Biochemist: The target is a thioredoxin domain-containing protein from Sphingomonas.

Target sequence: MPGGHDHGAVAPGIAQLGGAFAFSDTVGRTIAQADFRGRWTLLFFGYSRCRASCPIAIPKMVRTADLLRQSGVAARAMFVDIDVPPLGVMRFRRPGAAAAMAGHSGHAHGHGELDRVAAMRALAKAYDGKLIVATGTRAQLSAATRAFAVAREHIPPRPGELGHSINHSSLIYFLAPDTRVAGYAMHDQSVADIERTLRQLARMT

Starting minibinder sequence: SLKQEVDEMEEKIKSHLKKTQSLAFAVLYSNIQYFKRRFNRLEDSGILTEELKKEFKKALEDFEKAIKKILAQ

This is the structural model for those sequences.
């Protein structure tokens, strides 16, 4: 792991929001920053096994986006899965071929990328296309978490635990039609409060 | 204790967020919540080394600087 500098410098201010970002959808297409132009996006960063803030935030974002559209505000909800593959995947010309030819545990267990993509597609299907579900390469997610000042960390398993967990920031971001972060909501706010806040921001822009 | 310092920083930021409703304090509050979860998990796991404690103390100083910077705007 890189040294403690990645761990200790986590107090960003508003001046640290911004910069280029992009994501990848479930079929590997890039969702570029320009693709956010012209509408509001309620944006939440999480992971598919999150049992705390994601199950609360996602339904609220979808409902809020629906209410805003019904009132004439172009809006959509987006969830970004930040559970990147372990760093140990070496991307030399052999990794995919060697792993596929070896037929190892990738097919018998949570195949990492395949399980994550399947979970993301199931989440998108559960919301009948009203939720954009995305992820990214390690580089894309690093740039995005910097641009949105999202803290995250893979936490190693404790002795006796079988898997890692992901600690992450739990803010709902309001991405404006010009692609800047214009506001926020906490995941425990009501749909009515979230809608009111974003509608007020939309009037000001 | 370091745990007490972390808890106090979270409450300080939460108070500023409640008073101001500022996006800057909302981001800071989201990050101190993450920071506190990370600290508690490392402490509970028994792997909170003295080197990591120094990093957490430095990070708390950075949170204090961020608060002062936001308030000065």
């Amino acid at each position: 792991m890189p040294g403690g500098h990645d761990h200790g410098a986590v107090a960003p201010g508003i001046a640290q929001l911004g910069g280029a970002f992009a994501f990848s959808d479930t079929v590997g297409r890039t969702i570029a920053q320009a693709d956010f132009r012209g509408r509001w996006t309620l944006l939440f960063f999480g992971y598919s096994r999150c049992r705390a803030s994601c199950p609360i935030a996602i339904p609220k974002m979808v409902r809020t986006a629906d209410l805003l559209r019904q009132s004439g505000v172009a809006a959509r909800a987006m969830f970004v899965d930040i559970d990147v593959p372990p760093l140990g995947v070496m991307r030399f010309r052999r990794p995919g071929a060697a792993a596929a030819m070896a037929g190892h545990s990738g097919h018998a267990h949570g195949h990492g990328e395949l399980d994550r993509v399947a979970a993301m597609r199931a989440l998108a299907k559960a919301y009948d296309g009203k939720l954009i579900v995305a992820t990214g390469t390690r580089a894309q997610l690093s740039a995005a978490t910097r641009a949105f000042a999202v803290a995250r960390e893979h936490i190693p398993p404790r002795p006796g635990e079988l898997g890692h967990s992901i600690n992450h920031s739990s803010l709902i971001y309001f991405l404006a039609p010009d692609t800047r972060v214009a506001g926020y909501a906490m995941h425990d706010q009501s749909v009515a409060d979230i809608e009111r806040t974003l509608r007020q921001l939309a009037r000001m822009t | 204790s370091l745990k007490q310092e972390v808890d106090e920083m979270e409450e300080k930021i939460k108070s500023h967020l409640k008073k101001t409703q500022s996006l800057a304090f909302a981001v800071l509050y989201s990050n101190i919540q993450y920071f506190k979860r990370r600290f508690n998990r490392l402490e509970d796991s028994g792997i909170l080394t003295e080197e990591l404690k120094k990093e957490f103390k430095k990070a708390l100083e950075d949170f204090e600087k961020a608060i002062k910077k936001i308030l000065a705007q």

All structures and binding effects here are model predictions, so experiments might show something different.

What does L28I do to the starting binder?

Structural biologist: Predicted binding is about the same. Position 28 is in the binder's second helix, where neither leucine nor its isomer isoleucine keeps a steady hold on the target, although the binder shifts position. The starting design remains our template, the best so far.

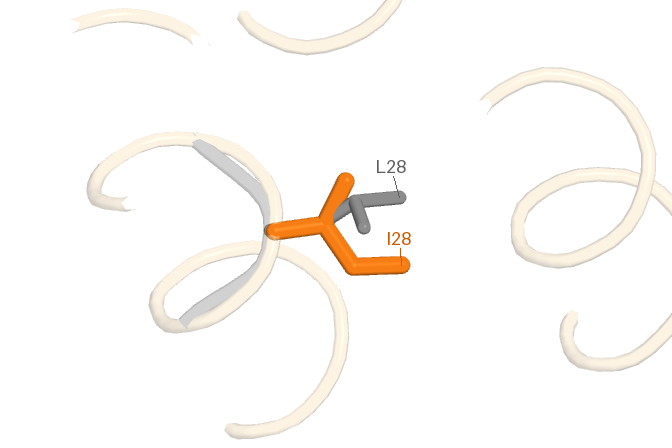
L28I, with the old binder overlaid on the new pose, the old side chain gray and the new one orange; target residues, blue in close-ups, are too distant to appear here. Only one of the repeated predictions is pictured each time, with dashes for its possible hydrogen bonds; the text follows the consensus of the predictions, so the two can differ.

Biochemist: What about A24Q, in the same helix?

Structural biologist: That design is a better predicted binder. Alanine rests against the target's I14, whereas glutamine grazes the target's A15. The binder also resettles, and its Q21 gains a hydrogen bond to the target's Y184, so the benefit may come partly from the new placement. A24Q joins the template.

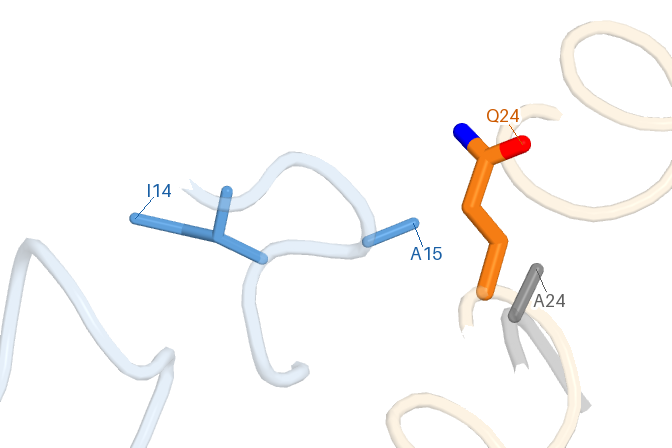
A24Q beside target residues I14 and A15.

Biochemist: How does E55G, in the third helix, fare?

Structural biologist: It is predicted to weaken binding, so E55 stays. Glycine loses the glutamate's contact with the target's A9. Binder residues Q24 and S30 gain contacts, but the binder's N31 loses its hydrogen bond to the target backbone at A149. Glycine may also make this helix less stable.

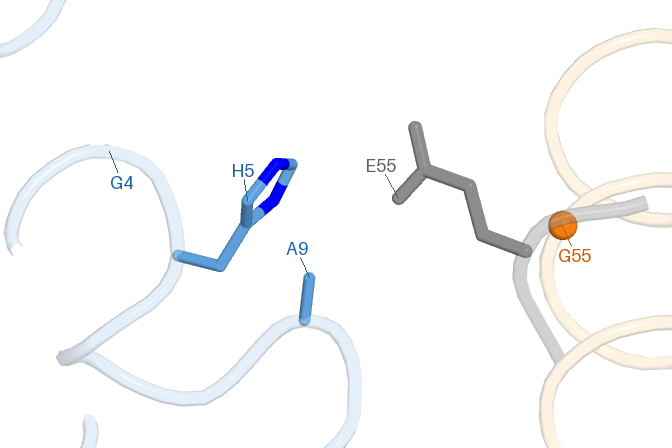
E55G with target residues G4, H5 and A9.

Biochemist: And I47D, which puts a charge in a binder loop?

Structural biologist: The predicted effect is neutral. Neither isoleucine nor aspartate makes lasting contact with the target, which probably explains why such different chemistry matters so little. The template is unchanged.

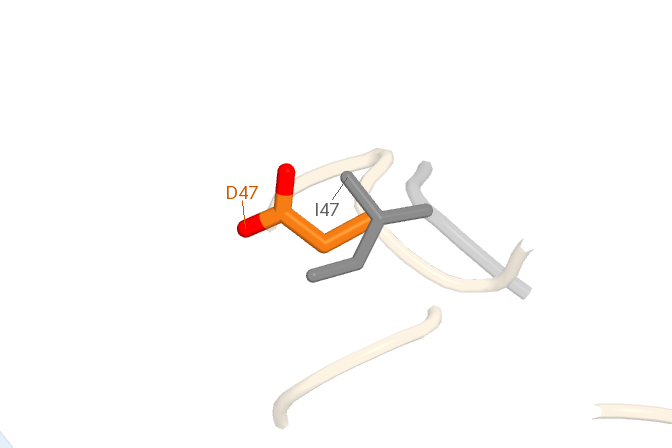
I47D, with no target residue near enough to be drawn.

Biochemist: Back in the second helix, what happens with Y29L?

Structural biologist: The design is less likely to bind, by the model. Tyrosine lies against the target's M186, and leucine fails to keep that contact. The binder moves, its S30 meeting the target's L171 while its Q21 loses the bond to the target's Y184. Aromatic rings pair well with methionine, and leucine may be too short to substitute. Y29 stays.

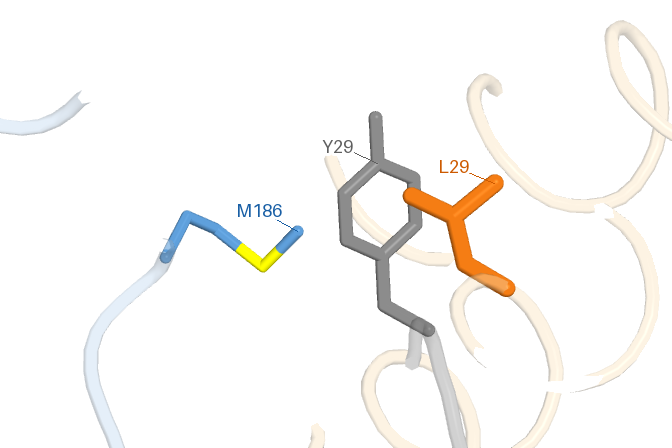
Y29L next to the target's M186.

Biochemist: What does Y34Q do, further along that helix?

Structural biologist: Its predicted effect is negative. The tyrosine nestles among the target's A151, R152, E153, N167 and H168, and hydrogen-bonds to the backbone of R152. Glutamine preserves the bond from the binder's backbone to N167 but lets go of R152 and E153. Elsewhere, despite some gains, the binder's N31 loses hydrogen bonds and its R41 loses a salt bridge. A flexible amide seems to fill this site less well than a broad ring, and the template keeps Y34.

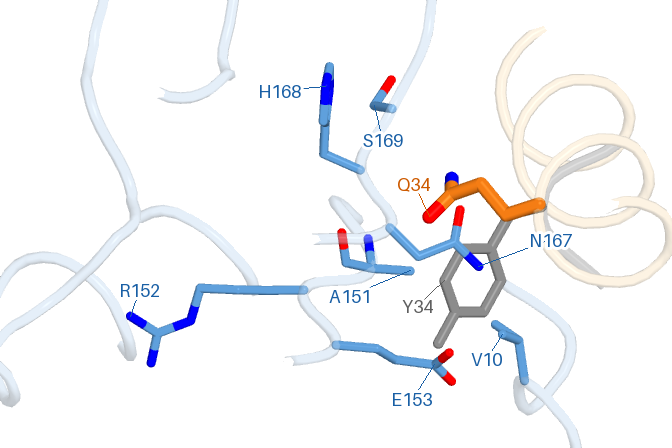
Y34Q amid target residues including A151, R152, E153, N167 and H168.

Biochemist: And R38F, one turn later?

Structural biologist: This is a poorer predicted binder, so R38 is retained. Arginine touches the target's A9 and forms a salt bridge with its E153. Phenylalanine instead meets the target's I155 and P156 in a shifted arrangement, and the binder's Y34 loses its hold on the target's R152. The new hydrophobic contacts apparently cannot make up for those losses.

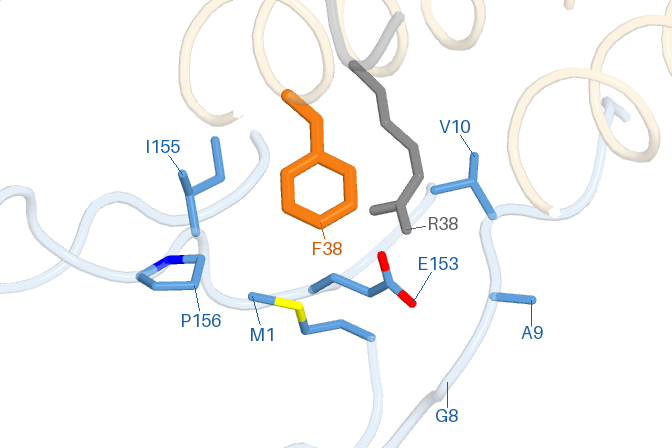
R38F with target residues including A9, E153, I155 and P156.

Biochemist: What is the result of R41M?

Structural biologist: The mutation is predicted to weaken binding. This second-helix arginine also pairs with the target's E153 and leans on its I155, while methionine finds no consistent partner. The binder moves, gaining some packing but losing hydrogen bonds from its Q21, N31 and Y34. Positive charge here probably helps anchor the helix, and R41 stays.

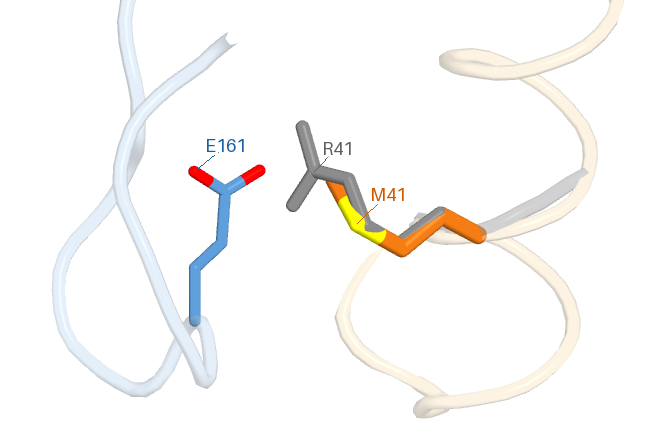
R41M near the target's E161, with the old binder superimposed on the new pose.

Biochemist: How about lysine at binder position 28, L28K?

Structural biologist: By the model, it is less likely to bind. In the current template, leucine skims the target's G13 and A15. The lysine design cannot be placed reliably, so its contacts offer no explanation. Since isoleucine is tolerated in the starting design, a charge beside these small, uncharged residues may be the difficulty. We keep L28.

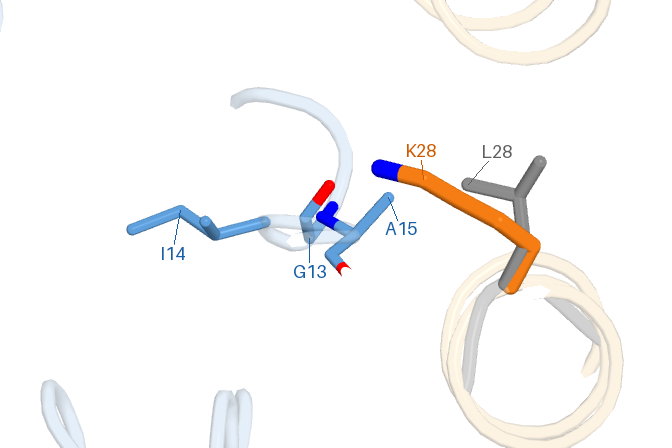
L28K laid onto the template's pose, with target residues G13, I14 and A15.

Biochemist: What does Y34D give?

Structural biologist: A poorer predicted binder, so tyrosine stays. The model settles on no trustworthy arrangement for this design. My inference is that aspartate gives up the ring's broad contact surface while bringing a negative charge close to the target's acidic E153.

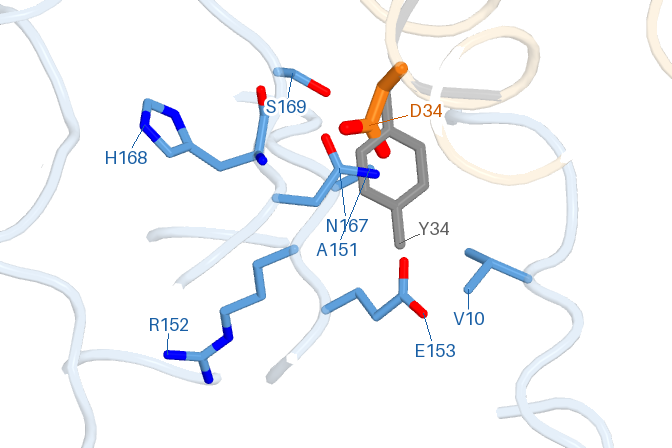
Y34D overlaid on the template's pose, among target residues including A151, R152, E153, N167 and H168.

Biochemist: What about Q21G, in the loop before the second helix?

Structural biologist: The predicted effect is positive, and Q21G enters the template. Glutamine hydrogen-bonds to the target's Y184, and glycine bonds to the same residue through its backbone. Glycine can adopt backbone angles that other residues find costly, which may let the loop meet Y184 with less strain.

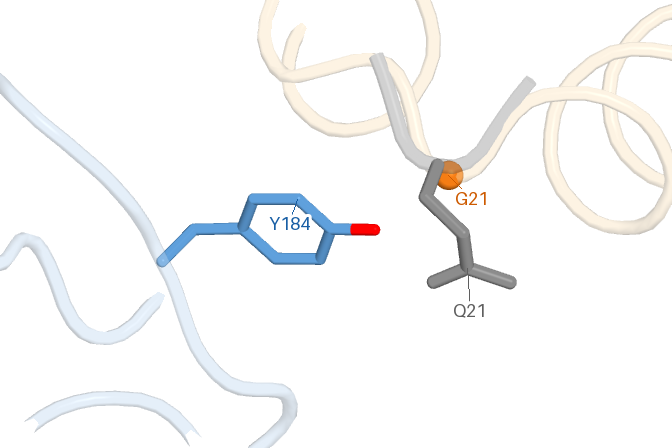
Q21G alongside the target's Y184.

Biochemist: How does A26L, in the second helix, compare?

Structural biologist: It is a far poorer predicted binder. Alanine's methyl group tucks against the target's L171 and Y184. With leucine, the binder has no dependable placement, so the new contacts are unknown. Most likely there is little room here, and the larger side chain keeps the helix from seating. A26 stays.

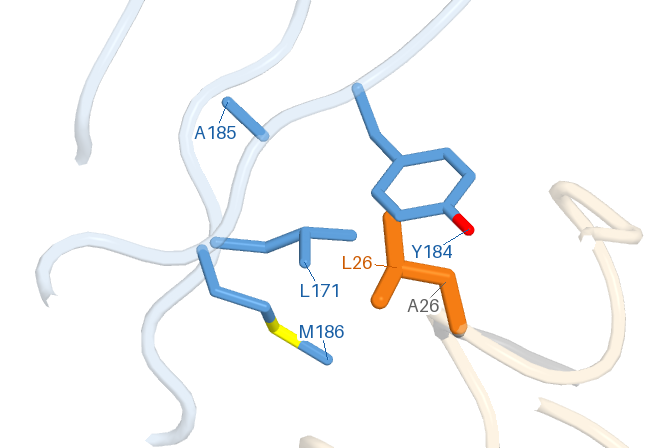
A26L placed on the template's pose, with target residues L171, Y184, A185 and M186.

Biochemist: And S45Q, toward the end of that helix?

Structural biologist: It is predicted to strengthen binding. Serine has no regular partner on the target, whereas glutamine lies against the target's R158. A longer polar side chain plausibly extends the interface by reaching that arginine without bringing a like charge. S45Q is carried forward.

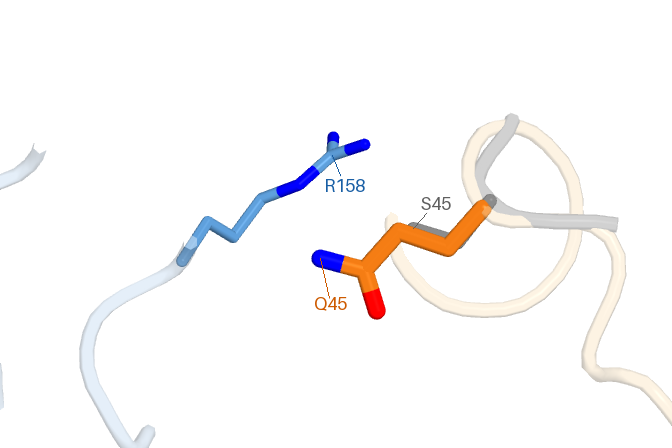
S45Q with the target's R158.

Biochemist: What happens with S30A, in the middle of the helix?

Structural biologist: The design is more likely to bind, by the model, and becomes the template. Serine hydrogen-bonds to the target backbone at S170, while alanine only brushes the target's S169, S170 and L171. Those contacts alone do not explain the gain. Alanine favors helices and is easier to remove from water, which may outweigh the lost bond.

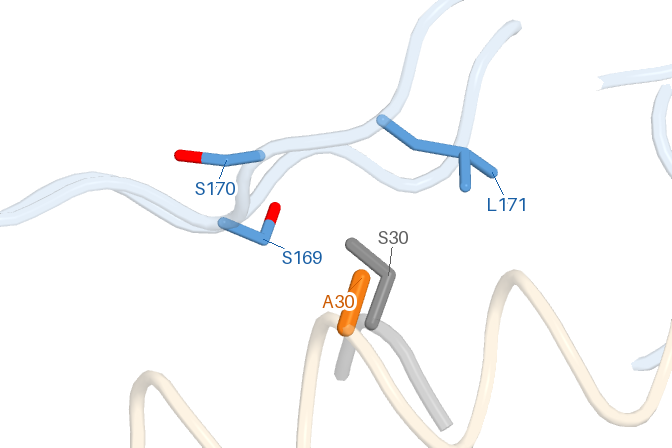
S30A beside target residues S169, S170 and L171.

Biochemist: What does I47D do on this template?

Structural biologist: Again, predicted binding hardly changes. Neither residue engages the target consistently from this loop, so the aspartate appears to have nothing to add. The template keeps isoleucine.

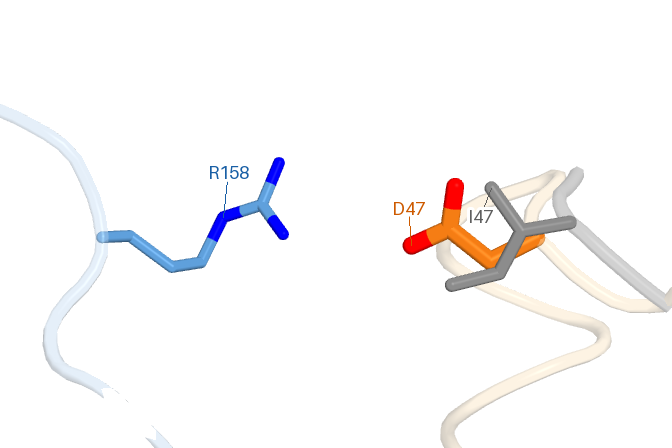
I47D with the target's R158 in view.

Biochemist: And Y34F?

Structural biologist: It is about as likely to bind as the template, by the model. Phenylalanine touches the same target residues as tyrosine, now including S169, and keeps the backbone bond to the target's N167. Lacking the hydroxyl, it loses the hydrogen bond to the target's R152. Taken with the glutamine and aspartate designs, this suggests that the ring matters more than the hydroxyl. Y34 remains.

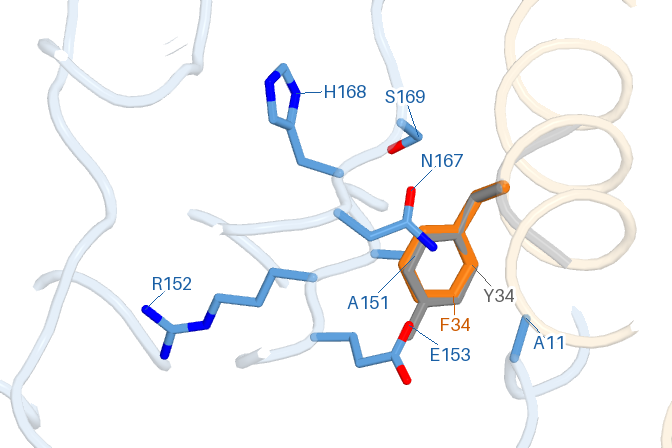
Y34F among target residues including A151, R152, E153, N167, H168 and S169.

Biochemist: How does R38K fare?

Structural biologist: Its predicted effect is negligible, and the template keeps arginine. Lysine preserves the contact and salt bridge with the target's E153 and adds a hydrogen bond to the target backbone at A9, while the binder's D62 parts from the target's P12. Since lysine can stand in and phenylalanine falls short, positive charge looks like the important feature.

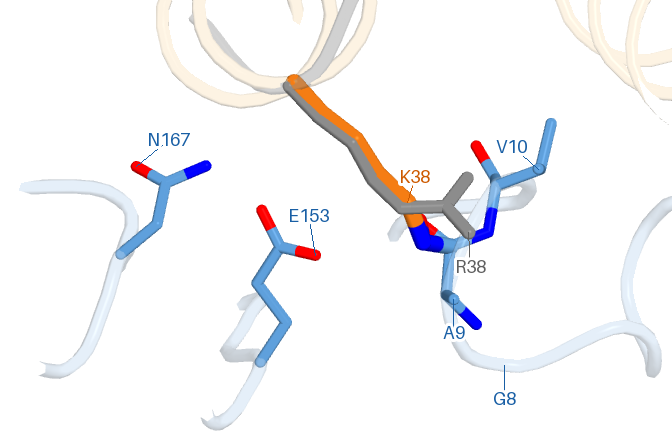
R38K with target residues including A9, E153 and N167.

Biochemist: Which design comes out best overall?

Structural biologist: The one carrying Q21G+A24Q+S30A+S45Q. It is a far better predicted binder than the start, and its interface is modelled with confidence.

Its sequence is: SLKQEVDEMEEKIKSHLKKTGSLQFAVLYANIQYFKRRFNRLEDQGILTEELKKEFKKALEDFEKAIKKILAQ

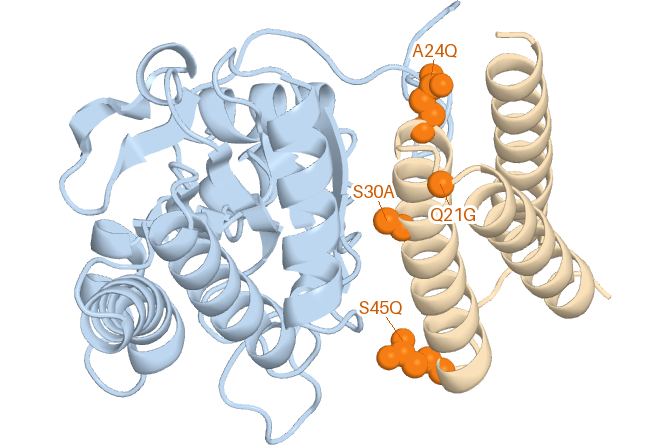
The whole final complex, with the target pale blue, the binder pale orange and the side chains that differ from the start as orange spheres.

Biochemist: So what does this target want from a binder?

Structural biologist: The predictions favor an interface carried by the binder's second helix, largely hydrophobic at one end and positively charged at the other. At the hydrophobic end, the binder's L23, A26 and V27 cover a patch formed by the target's L17, L171, V181 and Y184, and the binder's Y29 meets the target's M186. Position 26 appears to need a small side chain, and 29 prefers tyrosine to leucine.

In the middle, the model favors alanine over serine at binder position 30 and an aromatic ring, tyrosine or phenylalanine, at 34. The binder's N31 and R37 supply hydrogen bonds, though their roles, like those of its L23 and V27, rest on modelled contacts alone. Further along, the target's E153 is best met by arginine or lysine at binder position 38 and arginine at 41. Around the edges, the favored binder residues are glycine at 21 and glutamine at 24 and 45, while loop position 47 accepts isoleucine or aspartate.

Above all, the predictions argue against bulk at binder position 26. They also disfavor removing the rings at 29 and 34, losing the positive charges at 38 and 41, and placing lysine at 28 or glycine at 55.